The target was 2-oxo-4-hydroxy-4-carboxy-5-ureidoimidazoline decarboxylase from Vibrio.

Target sequence: MTHFSSCTPSSMSLNEFVDQFGEVYEHSPWIAKSSYQQGLSEKDDDIEFLHQRMAQVLIQADRNKQLGVICAHPDLAGRAAIEKQLSHSSHKEQAGAGLSQCTLEEFKLFTELNDRYKSRFNFPFIMAVRGANKAQIIDGFKTRIDNEPEFEFALALEEVNKIALFRLRDM

Starting nanobody, numbered sequentially along the chain: EVQLVESGGGLVQPGGSLRLSCAASGGDPDSNLWGWFRQAPGKEREFVAAIDERYNYIAYADSVKGRFTISADNSKNTAYLQMNSLKPEDTAVYYCAKPQEFGRIDWGQGTLVTVSS

Here is the predicted structure of the unmutated complex.
Amino acid sequence: MTHFSSCTPSSMSLNEFVDQFGEVYEHSPWIAKSSYQQGLSEKDDDIEFLHQRMAQVLIQADRNKQLGVICAHPDLAGRAAIEKQLSHSSHKEQAGAGLSQCTLEEFKLFTELNDRYKSRFNFPFIMAVRGANKAQIIDGFKTRIDNEPEFEFALALEEVNKIALFRLRDM
Amino acid sequence: EVQLVESGGGLVQPGGSLRLSCAASGGDPDSNLWGWFRQAPGKEREFVAAIDERYNYIAYADSVKGRFTISADNSKNTAYLQMNSLKPEDTAVYYCAKPQEFGRIDWGQGTLVTVSS
Repeated sequence: MTHFSSCTPSSMSLNEFVDQFGEVYEHSPWIAKSSYQQGLSEKDDDIEFLHQRMAQVLIQADRNKQLGVICAHPDLAGRAAIEKQLSHSSHKEQAGAGLSQCTLEEFKLFTELNDRYKSRFNFPFIMAVRGANKAQIIDGFKTRIDNEPEFEFALALEEVNKIALFRLRDM
Repeated sequence: EVQLVESGGGLVQPGGSLRLSCAASGGDPDSNLWGWFRQAPGKEREFVAAIDERYNYIAYADSVKGRFTISADNSKNTAYLQMNSLKPEDTAVYYCAKPQEFGRIDWGQGTLVTVSS
């Protein structure tokens, strides 16, 4: 059981909660809003419990809303650009991620892989990459591009929820 | 080192039922997704069902909807496939699959289901 270090969700107003948690899912503050509207309790001051509530909002939503959340997340090329920007603007905080130091050839590869994946599945390739290196990310792509579409959609949702969990654990 | 062990396969007459189990040892604690797949002789492996019991997500292939039921017990690290109204075309080796970190997927060794009169 792990509580948030600087806030108590159960004592927040709706506006405070959405301001703090609205971007846990990329550009999808409706998840935080819906979670709050279910009625928060002191159980939601636990990171894992609040994550479970937010993840359930996504999973119980209709497919169009689920797809919208997946599509709002940056693809591999976008992730590489974001990681590189973070590496340049501050101390290197995530040296093991591997995307912050992409060569031009590697950036082109990620772009090509994203295009192939999107062509097959009609949504971006999403992977929680904390602790991964570039080889592991490429191997994950090679495995997942051959998945059956229904299974891959389920996996994309799980990866989105895993990213959200990691973000919550950082708070 | 994650190991997946399927069980419950066998020979059954058309219209019969079987319940498959898949027990896992270890795995990614942040993943609750399970998949069942099958491979008939000379065919490609095909999707049967998926469940994420933590989030109450369930999906089925059209060919098994209404006849098969997937479930999971995460406290026992086990997934199940209840197969009812079995047909000869359901004859296959059934595999469970569990995603791991960074896109890896662990597969069981398979359990044979034969539907024959």

All structures and binding effects described here were computed, and none were measured.

## Round 1: Pro99→Lys

The nanobody's Pro99, in CDR3, lay against target Phe151 and Leu155. With lysine there, predicted affinity rose, and this became the baseline. Lys99 gave up Phe151 but kept Leu155 and formed salt bridges with target Glu158 and Glu159. Pairing with this acidic patch probably outweighed the repulsion from nearby target Lys162.

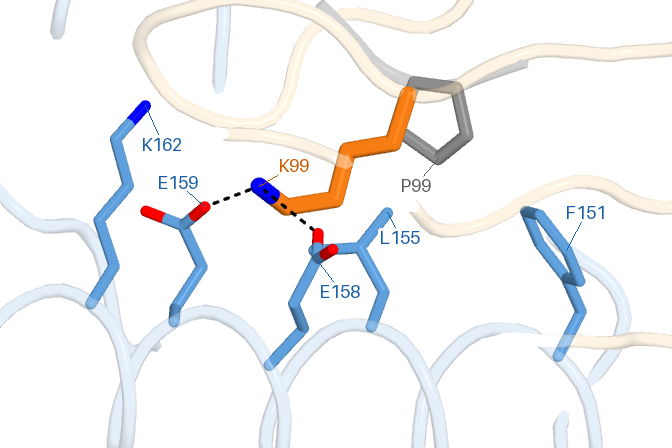
Pro99→Lys near target Phe151, Leu155, Glu158, Glu159 and Lys162, with the old side chain gray, the new one orange and target residues blue. Throughout, dashed lines are the polar contacts of just the one model drawn; the text goes by what most predictions agree on, which may be fewer bonds.

## Round 2: Ser31→Asp, Lys99→Trp

Ser31 in CDR1 hydrogen-bonded to target Lys162, while Lys99 held its new salt bridges. The double mutant was predicted to bind far worse. Trp99 reached target Arg144 and hydrogen-bonded to Glu159, but had no charge to offer the glutamates. Asp31 only grazed target Lys162, and the binder's Asp28 and Asp30 lost their salt bridges. Either mutation could have contributed.

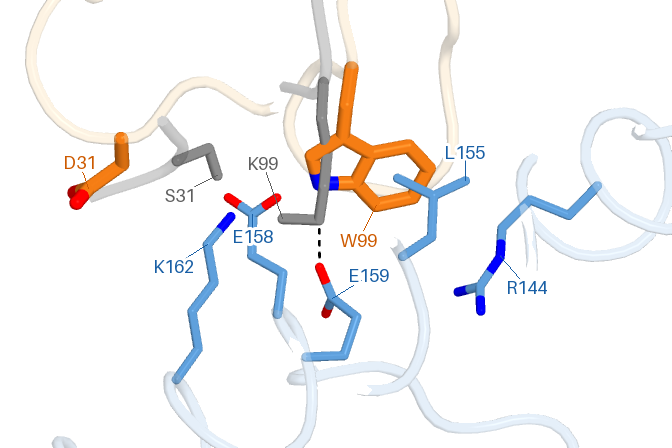
Lys99→Trp and Ser31→Asp with target Arg144, Leu155, Glu158, Glu159 and Lys162.

## Round 3: Ser31→Gln, Tyr55→Phe

Ser31 was changed again, along with CDR2's Tyr55, which hydrogen-bonded to target His51 and touched Ala55 and Asn161. Predicted binding was weaker. Phe55 kept a backbone hydrogen bond with target Gln56 but, lacking a hydroxyl, lost the bond to His51. Gln31 did not reproduce serine's bond to target Lys162. These polar losses may explain the drop.

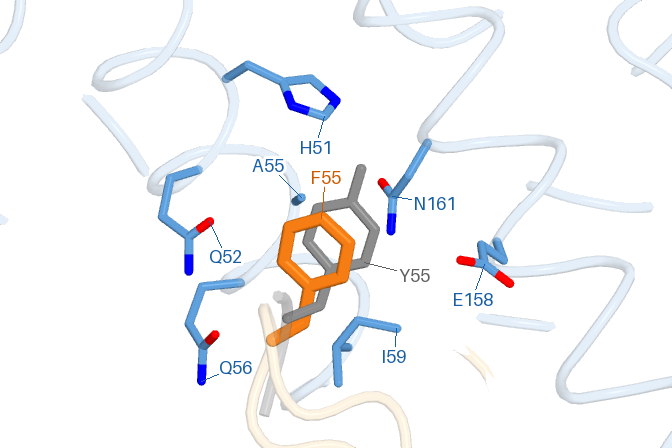
Tyr55→Phe among target His51, Gln52, Ala55, Gln56, Ile59 and Asn161.

## Round 4: Asp28→Arg, Leu33→Met, Tyr57→Val

In CDR1, Asp28 paired with target Lys162, and Leu33 rested on Phe151, Ala154 and Leu155. Tyr57 in CDR2 covered target Ile59, Ala154 and Leu157. Predicted affinity fell sharply. Arg28 found no lasting partner, Met33 lost a backbone hydrogen bond to target Glu158, and Val57 reached only Ile59. Reversing a paired charge and shrinking a hydrophobic contact were both plausible costs.

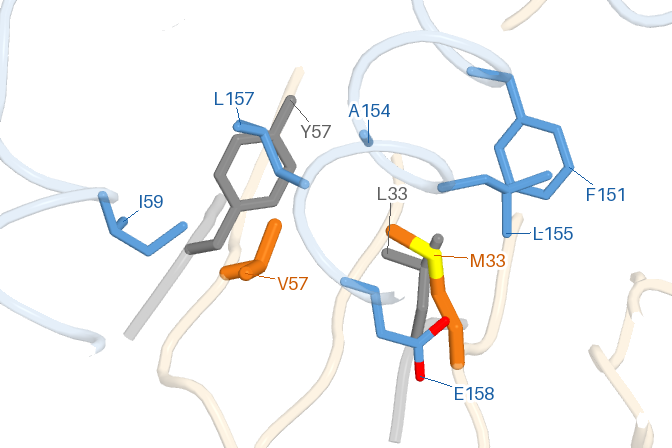
Leu33→Met and Tyr57→Val with target Ile59, Phe151, Ala154, Leu155 and Leu157.

## Round 5: Glu101→Arg

Glu101 in CDR3 made only glancing contact with target Lys162. Its replacement ranked about the same, so the baseline stayed. Arg101 merely brushed target Gly131, suggesting that this position was too peripheral for its charge to matter much.

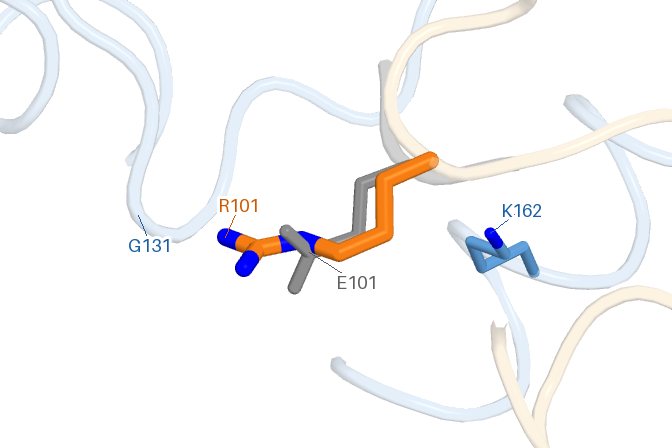
Glu101→Arg with target Gly131 and Lys162.

## Round 6: Asp52→Ser, Tyr57→Phe

Asp52 in CDR2 sat against target Glu158, putting negative charges side by side, and Tyr57 lay on target Ile59, Ala154 and Leu157. The pair was predicted to bind better and was carried forward. Ser52 hydrogen-bonded to target Glu158, while Phe57 kept the tyrosine's contacts. Trading repulsion for a hydrogen bond is the likelier explanation, though neither mutation was tested alone. The gain came despite Lys99 losing its salt bridge to target Glu158.

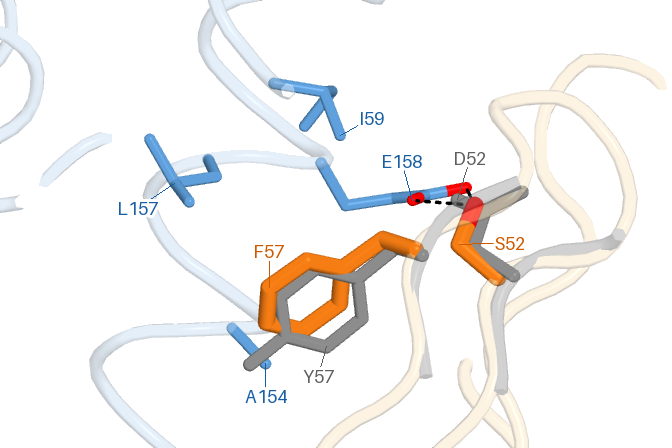
Asp52→Ser and Tyr57→Phe with target Ile59, Ala154, Leu157 and Glu158.

## Round 7: Glu53→Gly, Phe57→Tyr, Phe102→His

Glu53 had no persistent partner on the target, and Phe57 occupied the hydrophobic patch around target Ile59. Phe102 in CDR3 touched target Met127, Gly131, Ala132 and Gln136. Predicted binding was stronger, and all three mutations entered the baseline.

Gly53 made no lasting contact either, and Tyr57 and His102 kept their predecessors' partners. Elsewhere, Asp30 gained target Phe166 and Ser31 lost a hydrogen bond to Glu158. These contacts do not clearly explain the improvement, which cannot be assigned to one mutation.

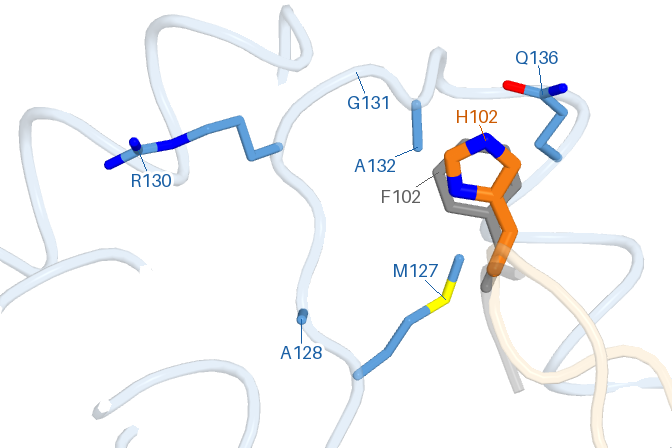
Phe102→His beside target Met127, Gly131, Ala132 and Gln136.

## Round 8: Asp30→Ala, Ala50→Trp

Asp30 formed a salt bridge with target Arg169 and touched Lys162, Leu165 and Phe166. Ala50 in CDR2 sat against target Phe151. This variant ranked far worse. The nanobody shifted position, Ala30 came away from the target, and Asp28 lost its salt bridge. Trp50 met target Ala154 instead of Phe151. The large ring may have displaced the binder just as a charged anchor was removed.

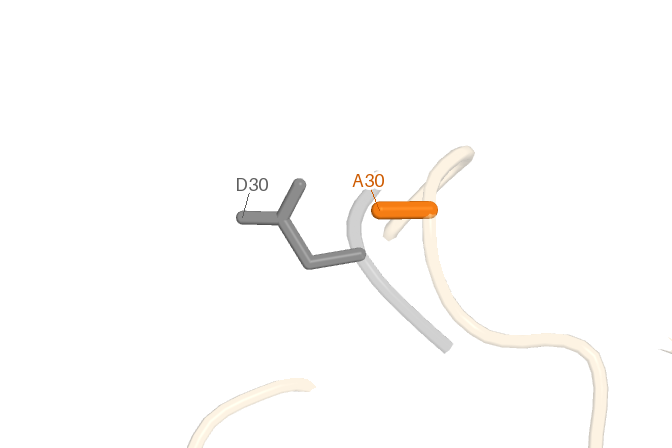
Asp30→Ala, with the old binder superimposed on the new pose and no target residue near enough to draw.

## Round 9: Asp28→Phe, Leu33→Met, Tyr57→Ile

Asp28 paired with target Lys162, Leu33 touched Phe151, Ala154, Leu155 and Glu158, and Tyr57 covered the Ile59 patch. Predicted affinity dropped steeply. Ile57 still covered that patch, but Phe28 did not engage the target and Met33 lost Phe151. The binder's Asp30 also shed contacts, so a loosened CDR1 was a possible cause.

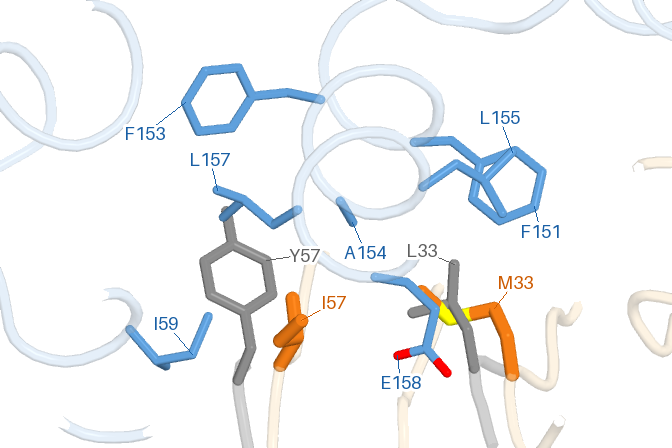
Tyr57→Ile and Leu33→Met with target Ile59, Phe151, Ala154, Leu155, Leu157 and Glu158.

## Round 10: Arg54→Ser, Tyr55→Leu, Tyr57→Val

Arg54 formed a salt bridge with target Glu48 and a backbone hydrogen bond with Gln52. Tyr55 spanned target His51, Ala55, Ile59, Glu158 and Asn161, next to Tyr57's patch. The triple mutant was predicted to bind much worse. The pose moved, Ser54 only skimmed target Gln56 and Ile59, and Leu55 and Val57 lost their hold. Shortening all three side chains probably removed too much of CDR2's gripping surface.

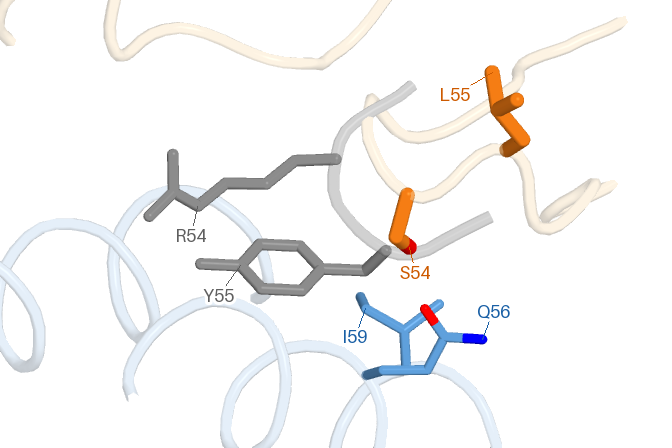
Tyr55→Leu and Arg54→Ser near target Gln56 and Ile59, with the old binder superimposed on the new pose.

## Round 11: Leu33→Tyr, Gly35→Ile

Leu33 lay on the target helix carrying Phe151, Ala154 and Leu155, and Gly35 lightly touched Phe151. The result ranked far worse. No reliable binding arrangement emerged, so new contacts could not be assigned. Crowding around target Phe151 from two larger side chains is only a guess.

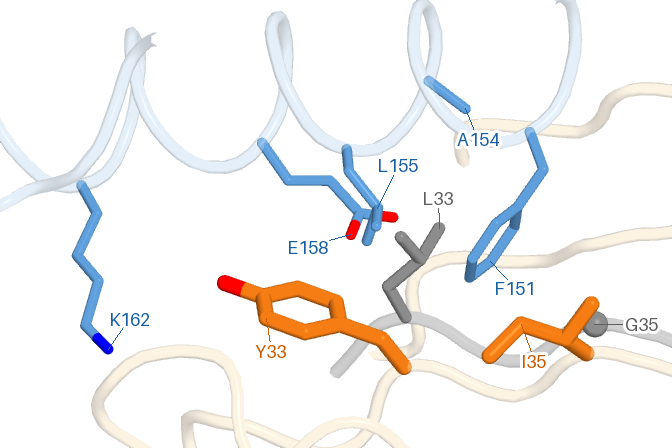
Leu33→Tyr and Gly35→Ile with target Phe151, Ala154, Leu155, Glu158 and Lys162.

## Round 12: Leu33→Tyr, Tyr55→His, Tyr57→His

Leu33, on that same helix, was mutated together with the tyrosines covering target His51, Ile59, Leu157 and Asn161. Predicted binding was much weaker. Tyr33 kept leucine's partners and added a hydrogen bond to the backbone of target Phe151. His55 retained only target Ala55 and the backbone bond with Gln56, while His57 lost Leu157. The smaller, more polar rings probably covered this surface less well, although Tyr33 may also have carried a cost.

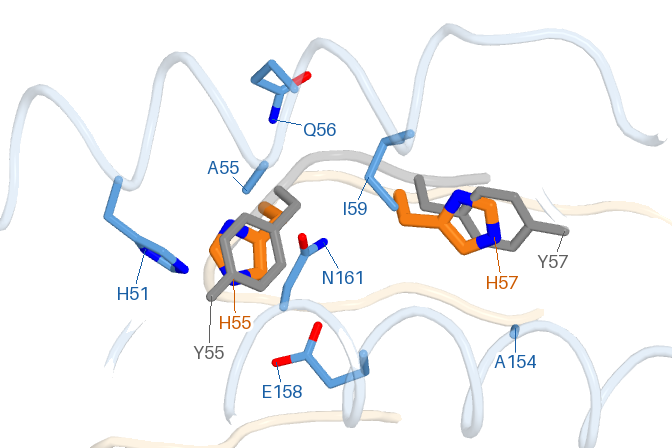
Tyr55→His and Tyr57→His with target His51, Ala55, Gln56, Ile59, Ala154 and Asn161.

## Round 13: Asn32→Arg

Asn32 in CDR1 made a backbone hydrogen bond with target Glu158. This single mutation made predicted affinity fall a long way. Arg32 formed no stable contact, despite the acidic patch nearby, and the binder's Ser31 and Asp30 lost target Glu158 and Phe166, respectively. Asparagine may have supported a loop shape that arginine could not maintain.

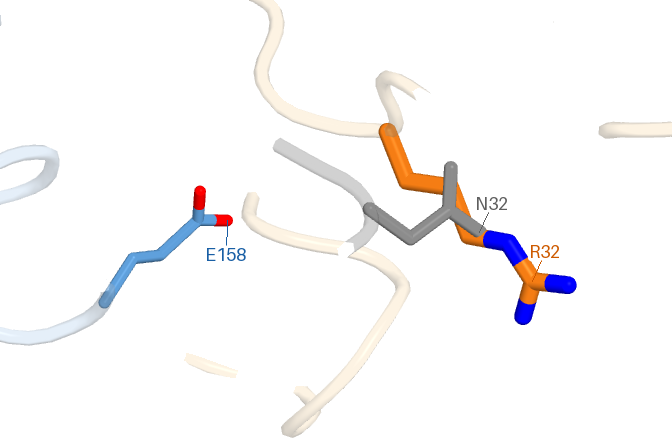
Asn32→Arg with target Glu158.

## Round 14: Arg54→Tyr

Arg54 paired with target Glu48 and made a backbone bond with Gln52, though it also lay near the positive Arg169. With tyrosine, the design was predicted to bind far worse. Tyr54 simply leaned on target Gln52, with both polar links gone, and Asp30 lost contacts too. The salt bridge was probably worth more than any relief from repulsion, consistent with the serine variant in round 10.

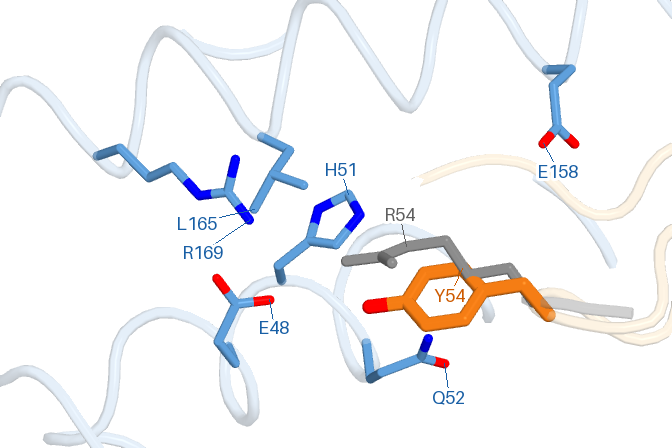
Arg54→Tyr with target Glu48, His51, Gln52 and Arg169.

## Round 15: Asp30→Met, Leu33→Val

Asp30 bridged to target Arg169, and Leu33 covered Phe151, Ala154, Leu155 and Glu158. The pair ranked much worse. Met30 made only slight contact with target Glu158, the shorter Val33 missed Ala154, and Asp28 lost its bridge to Lys162. As in round 8, replacing Asp30 coincided with the loss of both CDR1 salt bridges, which likely contributed.

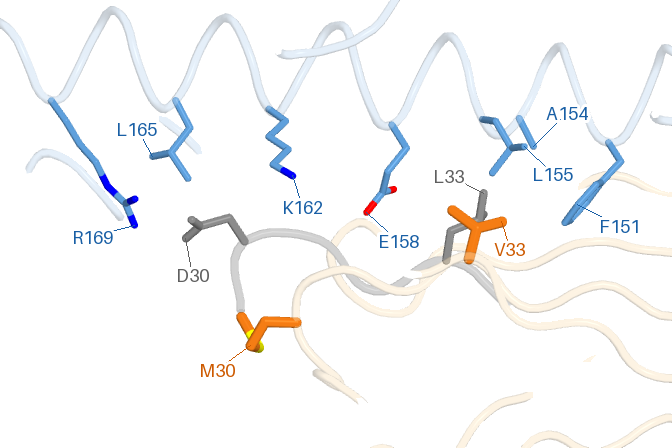
Leu33→Val and Asp30→Met with target Phe151, Ala154, Glu158, Lys162 and Arg169.

## Round 16: Leu33→Met, Tyr57→Leu

Leu33 and Tyr57 both touched target Ala154, with the former extending to Phe151 and Leu155 and the latter to Ile59 and Leu157. Predicted binding was far weaker. Met33 and Leu57 kept all the same partners, although Asp30 slipped off target Lys162 and Phe166. The contacts explain little of so large a drop, and side-chain shape may have mattered.

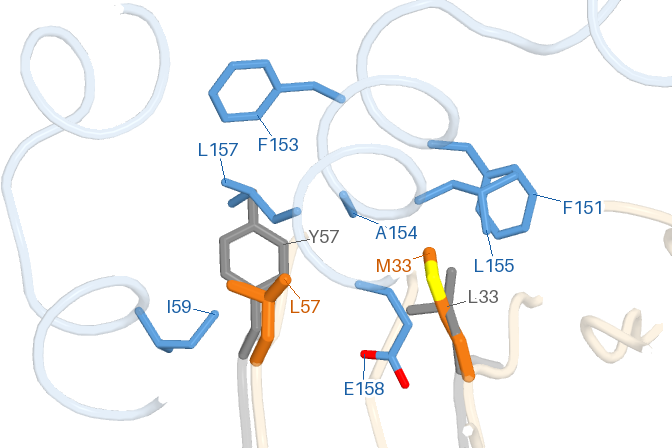
Leu33→Met and Tyr57→Leu with target Ile59, Phe151, Ala154, Leu155, Leu157 and Glu158.

## The design and its interface

The best design was the round 7 baseline, which carried Asp52→Ser, Glu53→Gly, Pro99→Lys and Phe102→His. It was predicted to bind far better than the starting nanobody, with a confidently modelled interface.

Final sequence: EVQLVESGGGLVQPGGSLRLSCAASGGDPDSNLWGWFRQAPGKEREFVAAISGRYNYIAYADSVKGRFTISADNSKNTAYLQMNSLKPEDTAVYYCAKKQEHGRIDWGQGTLVTVSS

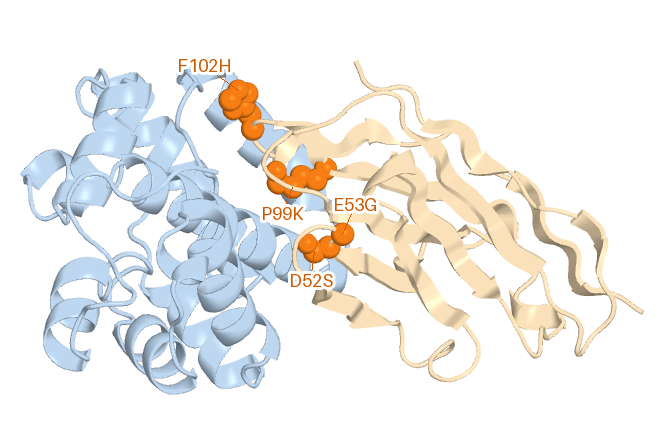
The final complex, with the target pale blue, the binder pale orange and side chains that differ from the start as orange spheres.

The predictions favored close hydrophobic coverage of target Phe151, Ala154 and Leu155. Binder Leu33 supplied it, with Ala50, Ile105 and the untested framework residues Phe37 and Phe47 also around Phe151. Every variant replacing Leu33 or enlarging Gly35 or Ala50 ranked far worse, though always alongside other mutations. On the neighboring surface, the better designs had tyrosine at binder position 55, bonding to target His51, and tyrosine or phenylalanine at 57, covering target Ile59 and Leu157.

Around that core, the predictions favored locally matched charges: binder Lys99 with target Glu159, Arg54 with target Glu48, and Asp28 and Asp30 with target Lys162 and Arg169. Target Glu158 appeared to suit a neutral hydrogen-bond donor at binder position 52, with Asn32 left in place. Binder position 101 tolerated a charge reversal, and either phenylalanine or histidine fitted at 102. The changes to avoid, by these predictions, were breaking the charge pairs, putting an acid against target Glu158, shrinking the CDR2 aromatics and adding bulk beside target Phe151.